# Reshaping a minibinder against a PD-(D/E)XK endonuclease-like protein

The target is a PD-(D/E)XK endonuclease-like domain-containing protein from Candidatus Woesearchaeota archaeon.

Target sequence: MVGQQSEARLVNRWLAKFHRTDPQWTRVRLGQVANHKEAKMYSVILRWADAVFLHDGKIHIVEGKLRPAPGAFGQLELYAELIKVTPEFSQYKSWHVVQILLTPIVDLNMVEQAKKKGILYEVFNDF

Starting binder, 64 residues: QEVVFTLRDFRYLLRVLRKYLRDGGKSLTEEDVRILRKAARYKEAIGEPKGAEYIREILREHEQ

This is the structural model for those sequences.
């Protein structure tokens, strides 16, 4: 619980500092749902992407982690697939997707893995 | 103990959850149950207890 509040602050402070004027959404449910039961499944299983923002003709998906872990990559990769079928973003379905792991910590193994996967590793600790 | 949950794991989990929503778990295989248990452990490890509890309820219903 405390960690979730701090992760939300991390993401919100970063967006406010570097992307204030970019169109953005936070806690974004991604994917197409068929009914109320699927919507509940998504809301408790995937939780939501921490943020989505538009910049330089690309759509950016942000996952904030106080301590980065390999599961964050799987989560970002899934969101990159789901955003292409998310009705709220259908006008951007042909835009390049940028995946961002946002963290206050430099973890060299995670930086290397992010690089191999084409995921941006962004360090931010002013929050 | 760190639980690694990959894109392949997430894709499989979503297929299993959709099977569950379709038929209440009648078609779940032993492999489907294994991914559900892995997902519950993953959700606990990353501090998301609502997700873990949702999955455990499915597992409890399956065992009944």
């Amino acid at each position: 619980m405390v960690g979730q509040q701090s992760e939300a602050r991390l993401v919100n402070r970063w967006l406010a500092k570097f992307h204030r004027t970019d169109p953005q959404w936070t806690r974004v449910r991604l994917g197409q749902v068929a009914n109320h039961k699927e919507a509940k499944m998504y809301s408790v299983i995937l939780r939501w992407a921490d943020a989505v923002f538009l910049h330089d003709g690309k759509i950016h998906i942000v996952e904030g982690k106080l301590r980065p872990a390999p599961g964050a990559f799987g989560q970002l990769e899934l969101y990159a697939e789901l955003i292409k079928v998310t009705p709220e973003f259908s006008q951007y379905k042909s835009w390049h997707v940028v995946q961002i792991l946002l963290t206050p910590i430099v973890d060299l193994n995670m930086v290397e893995q992010a690089k191999k996967k084409g995921i941006l590793y962004e360090v931010f600790n002013d929050f | 103990q760190e639980v690694v949950f990959t894109l392949r794991d997430f894709r499989y989990l979503l297929r299993v959850l959709r099977k569950y929503l379709r038929d209440g778990g009648k078609s779940l295989t032993e492999e489907d149950v294994r991914i559900l248990r892995k997902a519950a452990r993953y959700k606990e490890a990353i501090g998301e207890p609502k997700g873990a509890e949702y999955i455990r309820e499915i597992l409890r219903e399956h065992e009944q």

Every structure here, and every verdict on binding, was inferred by computation; nothing was measured in a lab.

## L14M + I55A

The first mutant carried two changes. L14, in the binder's first helix, packed against the target's L78, while I55, in the third helix, packed against the target's I45. Methionine replaced the first and alanine the second.

The binder bearing L14M + I55A was predicted to underperform the parent sequence, so the starting design remained the parent. Neither new side chain could be placed with confidence. Alanine is probably too small to fill isoleucine's place beside I45, but the pair can't be split into separate costs.

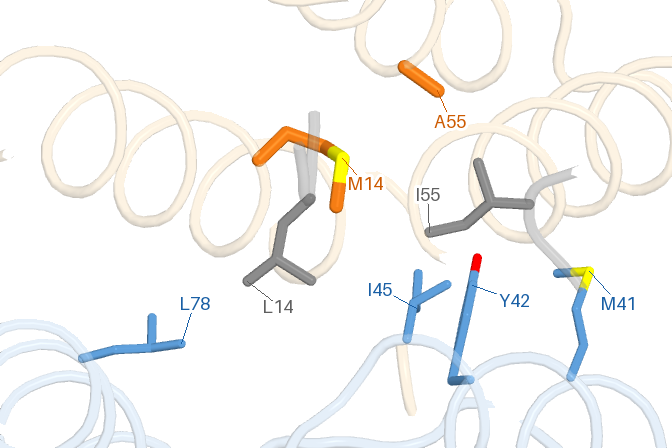
Close-up of L14M and I55A, with the old side chains in gray, the new ones in orange and the target's M41, Y42, I45 and L78 in blue. These views use one predicted model apiece and draw its polar contacts as dashes; the text follows the consensus of the predictions, so the two can differ.

## R11H + L21A

Both changes fell in the first helix. R11 formed a salt bridge with the target's E81. L21, further along, packed against the target's K37, E38 and M41.

In the mutant R11H + L21A, target binding was predicted to be enhanced, and this became the new parent sequence. H11 kept hold of E81 through a hydrogen bond, and A21 still packed against M41 but let go of K37 and E38. On paper the interface shrank, so the contacts don't explain the gain, nor do they show which change brought it.

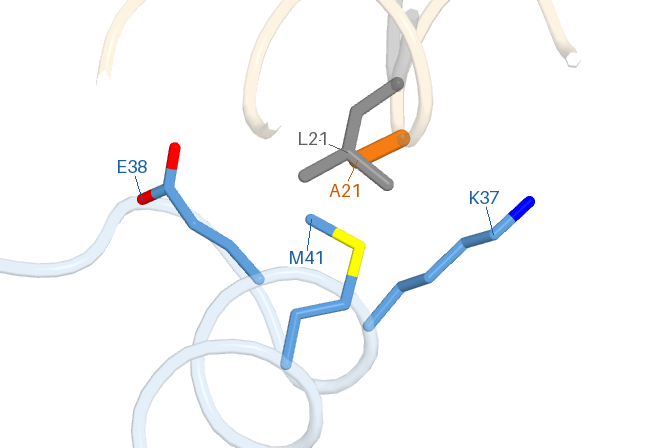
Close-up of L21A beside the target's K37, E38 and M41.

## K43W

K43 sits in the binder's second helix. Its side chain made a hydrogen bond to the backbone of the target's I45 and also packed against that residue. The change put a tryptophan there.

The binder with K43W was expected to bind the target far less avidly than the parent sequence, and the lysine stayed. The model found no trustworthy position for the indole. A likely reason is that tryptophan, bulky and uncharged, can't stand in for a slim, charged side chain that reaches a backbone.

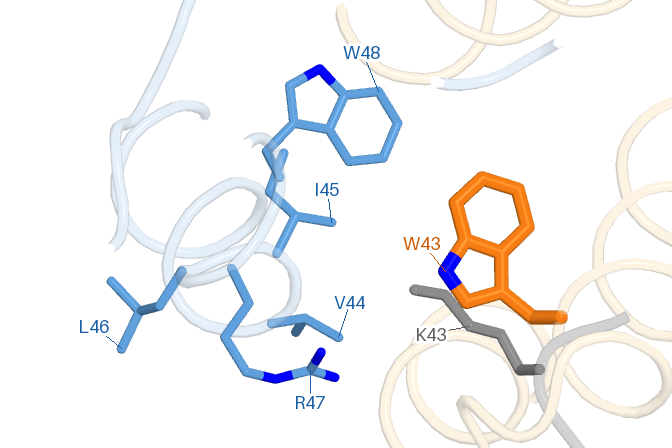
Close-up of K43W near the target's V44, I45, L46, R47 and W48.

## V4W + I58W

This mutant gained two tryptophans. V4, in the loop before the first helix, packed against the target's P70. I58, in the third helix, had no steady contact with the target.

Predicted affinity after V4W + I58W stood below that of the parent sequence, which was kept. W4 still packed against P70, and W58 reached the target's M41. Elsewhere, though, the binder's R18 lost its salt bridge with the target's E38 and its hydrogen bonds to the target's Y42 and the backbone of Q32. Two large side chains may have disturbed their surroundings, but the contacts don't say which one mattered.

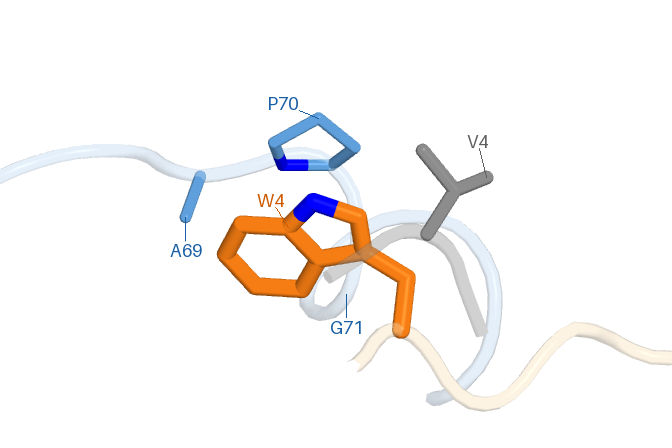
Close-up of V4W beside the target's A69, P70 and G71.

## F10W

F10, in the first helix, lay against the target's L46, G74, Q75 and L78. The single change here swapped one aromatic side chain for a larger one.

With F10W in place, the complex was predicted to form more readily than with the parent sequence, and W10 was carried forward. The indole kept L46, G74 and L78, and traded Q75 for the greasy I45. Its broader aromatic face probably covers this patch better. The gain came even though R18 again lost its contacts with E38 and the backbone of Q32, so those can't be essential.

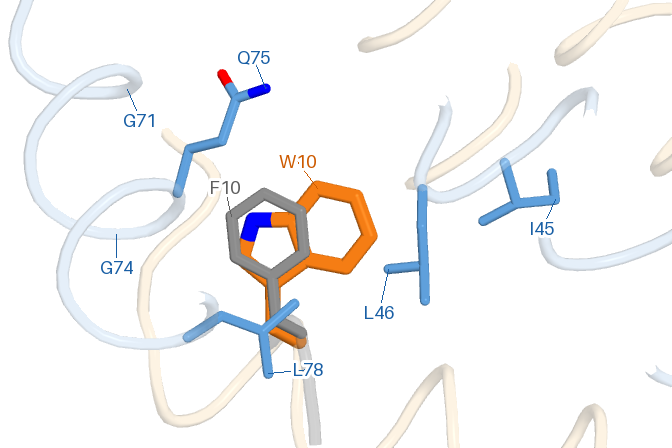
Close-up of F10W over the target's I45, L46, G71, G74, Q75 and L78.

## L14Y

By now L14 packed against two target residues, L46 and L78. This change replaced it with tyrosine, which is larger and has a polar hydroxyl at its tip.

With L14Y, predicted binding weakened badly, and the leucine was kept. Y14 held on to L46 but swapped L78 for L82, and the neighboring W10 lost I45 while picking up Q75 and the backbone of G71. The bigger, partly polar side chain seems to suit this greasy spot poorly.

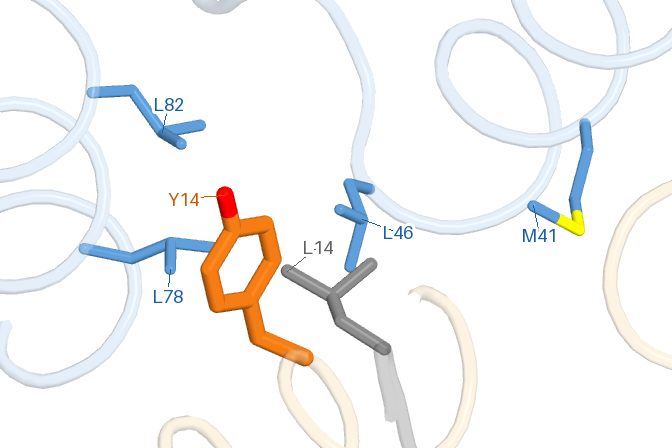
Close-up of L14Y among the target's M41, L46, L78 and L82.

## G51A + Y54M

Both positions are in the third helix. G51 only grazed the target's V44 and I45, whereas Y54 packed firmly against M41, V44 and I45. Alanine and methionine took their places.

The binder bearing G51A + Y54M was predicted to underperform the parent sequence by a wide margin, and neither change was kept. M54 touched the same three target residues as the tyrosine had, and A51 now packed against V44. The loss of an aromatic ring at 54 may have hurt, as may the extra methyl group at 51; this mutant can't tell them apart.

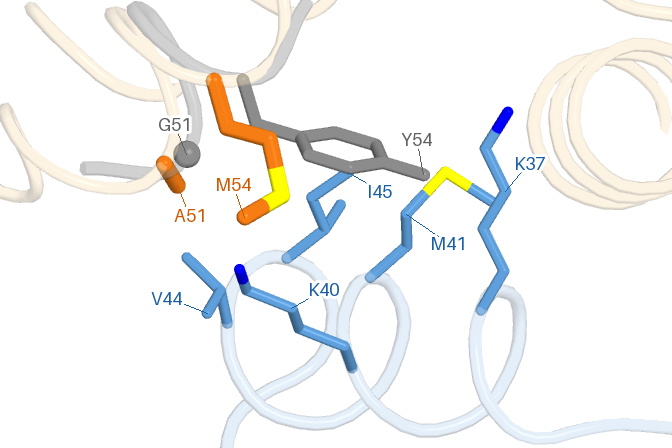
Close-up of G51A and Y54M against the target's K37, K40, M41, V44 and I45.

## K43R + E48Y

K43 still held the backbone of the target's I45. E48, in the loop between the second and third helices, packed against the target's R47 and formed a salt bridge with it. The changes were arginine at 43 and tyrosine at 48.

In the mutant K43R + E48Y, target binding was predicted to be greatly diminished, and the parent sequence stood. R43 kept the hydrogen bond to I45's backbone but brought its positive charge close to R47. Y48 still packed against R47 and made a hydrogen bond to the target's K65, yet the salt bridge was gone. The likeliest trouble is charge: R47 lost a negative partner and faced a positive neighbor.

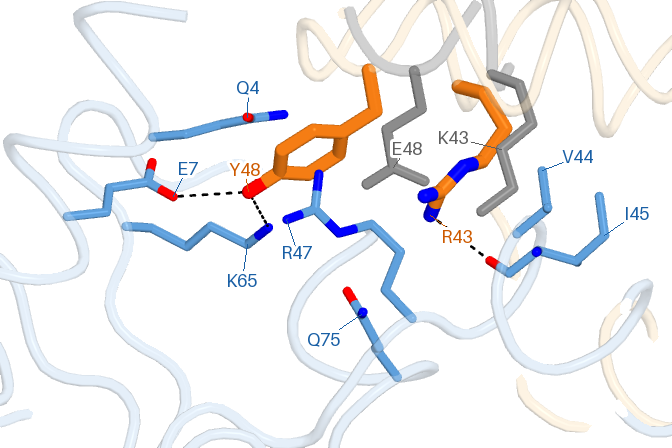
Close-up of K43R and E48Y around the target's Q4, E7, V44, I45, R47, K65 and Q75.

## L14I

Position 14 came up again, this time with isoleucine, which has the same atoms as leucine but branches nearer the backbone. The leucine it replaced packed against the target's L46 and L78.

The binder with L14I was expected to bind the target less avidly than the parent sequence, so L14 stayed. I14 kept L78 but lost L46. Since greasiness hardly changed, the shape of the side chain is the probable cause.

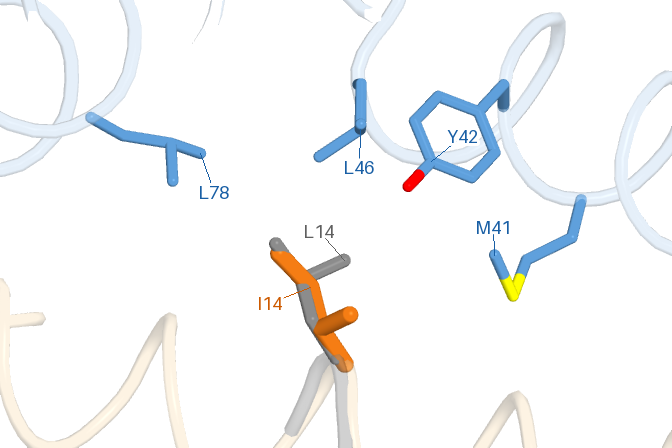
Close-up of L14I near the target's M41, Y42, L46 and L78.

## L17W + G51M

L17, in the middle of the first helix, packed against the target's M41 and I45. G51, at the third helix, brushed V44 and I45. Both were changed to larger side chains.

Predicted affinity after L17W + G51M stood far below that of the parent sequence, and both changes were dropped. Neither new side chain settled into a position the model could support. Too much bulk in a close-packed area is a reasonable guess, though the two effects remain tangled.

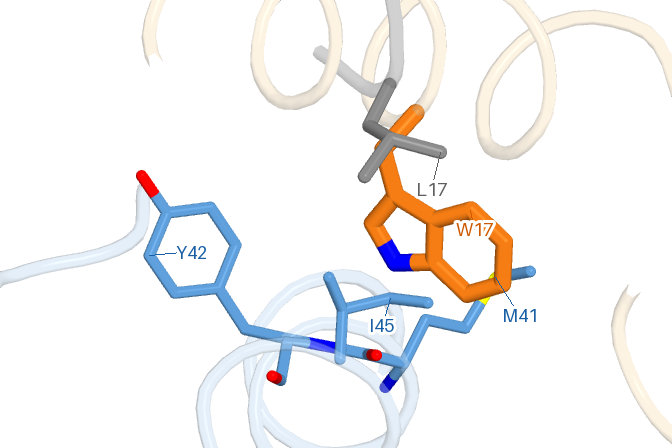
Close-up of L17W near the target's M41, Y42 and I45.

## I46E

I46 lies near the end of the binder's second helix and had no steady contact with the target. The change replaced this greasy side chain with a negatively charged one.

With I46E, the complex was predicted to form more readily, and the mutant became the new parent sequence. E46 formed a salt bridge with the target's K65. As this was a single change, the gain belongs to it, and the new pairing of opposite charges is the natural explanation.

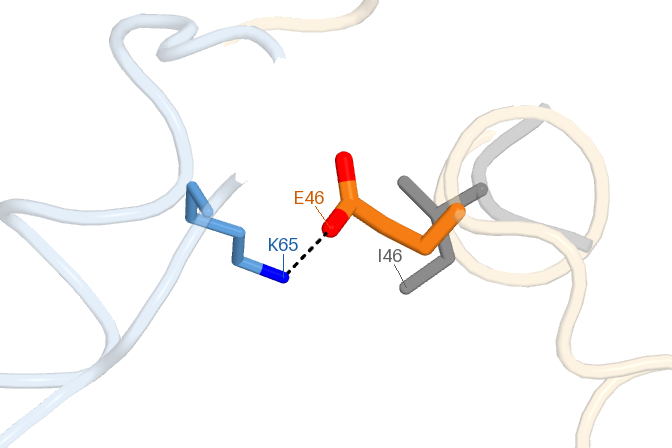
Close-up of I46E and the target's K65.

## G51A

Here G51A was made alone. The glycine still did little more than graze the target's V44 and I45.

With G51A, predicted binding weakened, and the glycine was retained. A51 packed against V44, but E48 lost its salt bridge with R47, and L14 exchanged the target's L46 for its Y42. Even one added methyl group may crowd this close approach. The earlier pairing with Y54M fared worse still, which hints that losing the tyrosine carried its own cost, although the parent had changed in between.

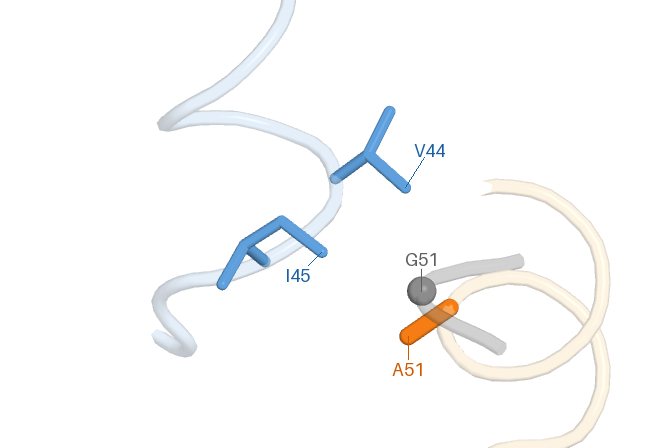
Close-up of G51A beside the target's V44 and I45.

## K50R + G51A

The alanine returned with a partner. K50, at the start of the third helix, packed against the target's V44, and arginine replaced it next to the G51A change.

The binder bearing K50R + G51A was predicted to underperform the parent sequence, which again went forward unchanged. R50 made only slight contact with V44, while A51 packed against it. The salt bridge between E48 and R47 vanished once more. Arginine at 50 evidently didn't rescue the alanine, and its own effect can't be read from this pair.

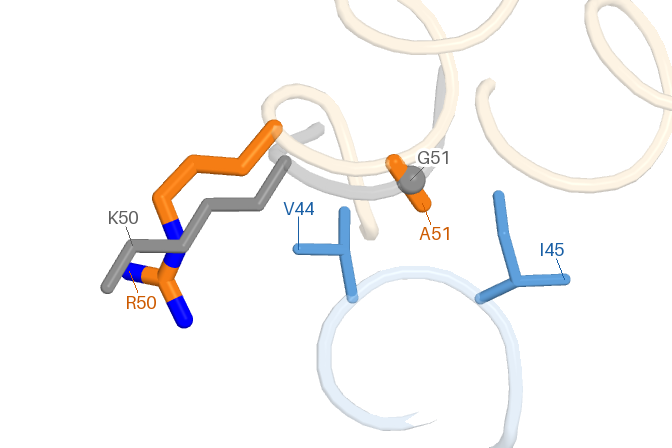
Close-up of K50R and G51A near the target's V44 and I45.

## V4D + E30D

V4, in the opening loop, packed against the target's P70. E30, in the second helix, had no steady contact with the target. Both became aspartate, which at position 30 only shortened an acidic side chain.

In the mutant V4D + E30D, target binding was predicted to be enhanced, and both changes were carried forward. D4 still packed against P70, and D30 touched nothing steadily. The contacts therefore don't explain the improvement, and it can't be assigned to either aspartate.

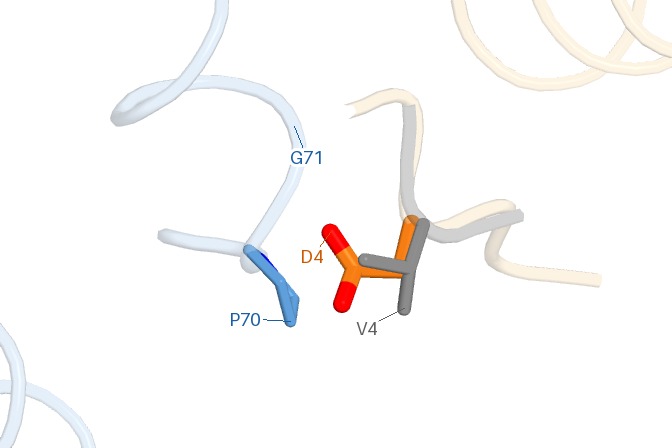
Close-up of V4D beside the target's P70 and G71.

## Y42P

Y42 of the binder, in its second helix, made only faint contact with the target's G71 and Q75. Proline replaced it.

The binder with Y42P was expected to bind the target far less avidly than the parent sequence, and the tyrosine stayed. The whole pose shifted: P42 had no steady contact, E2 lost the target's A69, and both W10 and L14 lost L46. Proline lacks the backbone hydrogen that helices use for bonding, so a disturbed helix is the likely cause.

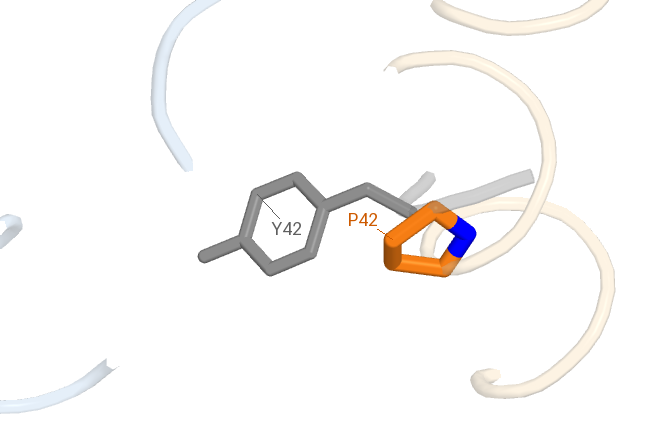
Close-up of Y42P, with the old binder laid onto the new pose and no target residue close enough to be drawn.

## L17Y + K43E

L17 packed against the target's M41 and I45. K43 gripped I45 through its backbone and by packing. Tyrosine and glutamate replaced them, the second change reversing a charge.

Predicted affinity after L17Y + K43E stood far below that of the parent sequence, so neither change was kept. Y17 touched the same two residues as the leucine, and E43 formed a salt bridge with the target's R47. But the hold on I45 from position 43 was gone, and the new salt bridge apparently didn't make up for it. How much the tyrosine contributed is unclear.

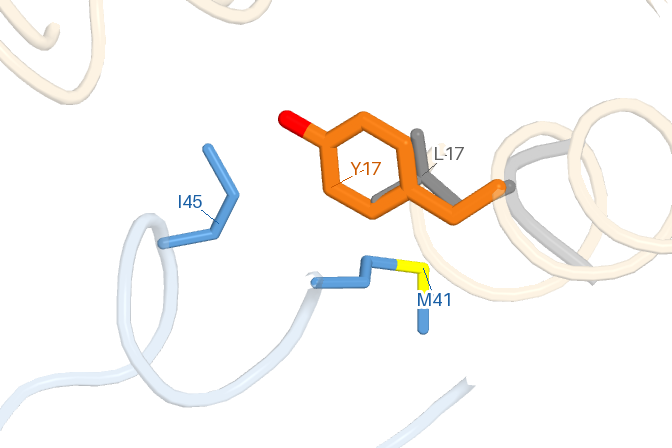
Close-up of L17Y against the target's M41 and I45.

## F5D + G51I

F5, in the opening loop, made light contact with the target's G71 and G74. G51 kept its slight touch on V44 and I45. Aspartate went in at 5 and isoleucine at 51.

With F5D + G51I, the complex was predicted to form far less readily, and the parent sequence held. Neither new side chain could be placed with confidence. A branched side chain is probably too bulky at 51, while the share owed to F5D is unknown.

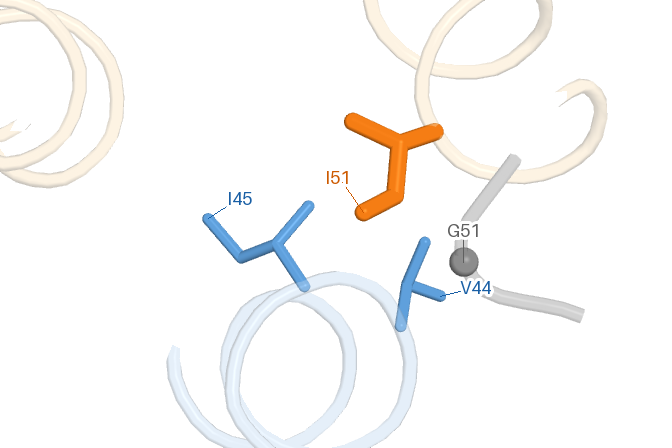
Close-up of G51I near the target's V44 and I45.

## W10F + H11R

The last mutant put back two side chains from the starting design. W10 packed against the target's I45, L46, G74 and L78, and H11 made a hydrogen bond to E81.

With W10F + H11R, predicted binding weakened sharply, and both changes were rejected. R11 regained its salt bridge with E81, and F10 recovered Q75 but lost I45. Nearby, D4 let go of P70 and L14 of L46. The smaller aromatic surface at 10 probably mattered, in keeping with the earlier gain from F10W, though the arginine's part isn't isolated.

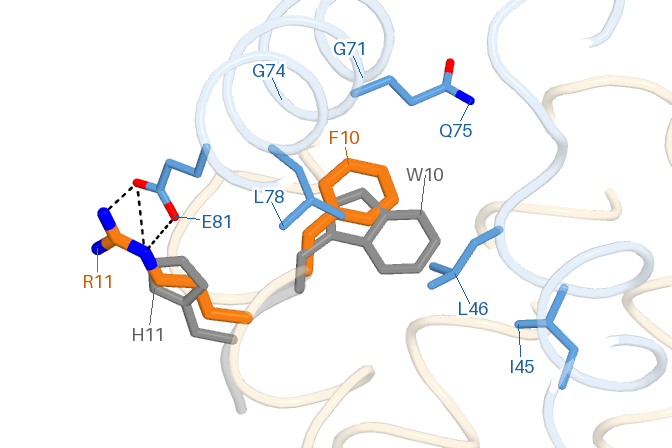
Close-up of W10F and H11R around the target's I45, L46, G71, G74, Q75, L78 and E81.

## The final design

The best design overall was the parent sequence left standing after V4D + E30D. It also carried R11H, L21A, F10W and I46E, and was predicted to bind far better than the starting binder.

Final binder: QEVDFTLRDWHYLLRVLRKYARDGGKSLTDEDVRILRKAARYKEAEGEPKGAEYIREILREHEQ

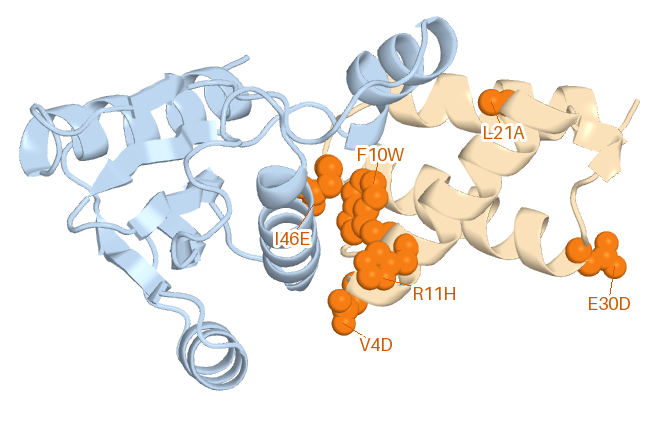
The whole final complex, with the target in pale blue, the binder in pale orange and the side chains that differ from the start shown as orange spheres.

## What this target wants from a binder

The predictions favor a greasy first helix laid across the target's M41, I45, L46 and L78. Position 10 wants a broad aromatic, with tryptophan ahead of phenylalanine. Position 14 wants leucine: isoleucine and tyrosine each lost ground alone, and methionine did so in a pair. Leucine also looks best at 17, though its replacements were only tried alongside other changes.

Around that core, charge should match the target. Glutamate at 46 pairs with K65, and glutamate at 48 pairs with R47. Lysine at 43 reaches the backbone of I45; tryptophan there was costly by itself, and arginine and glutamate fared badly in pairs.

The third helix needs to come close. Glycine at 51 is favored, since alanine hurt alone and no larger side chain helped in combination. Tyrosine at 54 and isoleucine at 55 appear worth keeping, on less certain evidence.

Histidine at 11 with alanine at 21, and aspartate at both 4 and 30, are favored as pairs, for reasons the contacts leave open. What to avoid is clearer: proline within the second helix, bulk at 51, and any trade that gives up the hold on I45 for a new contact elsewhere.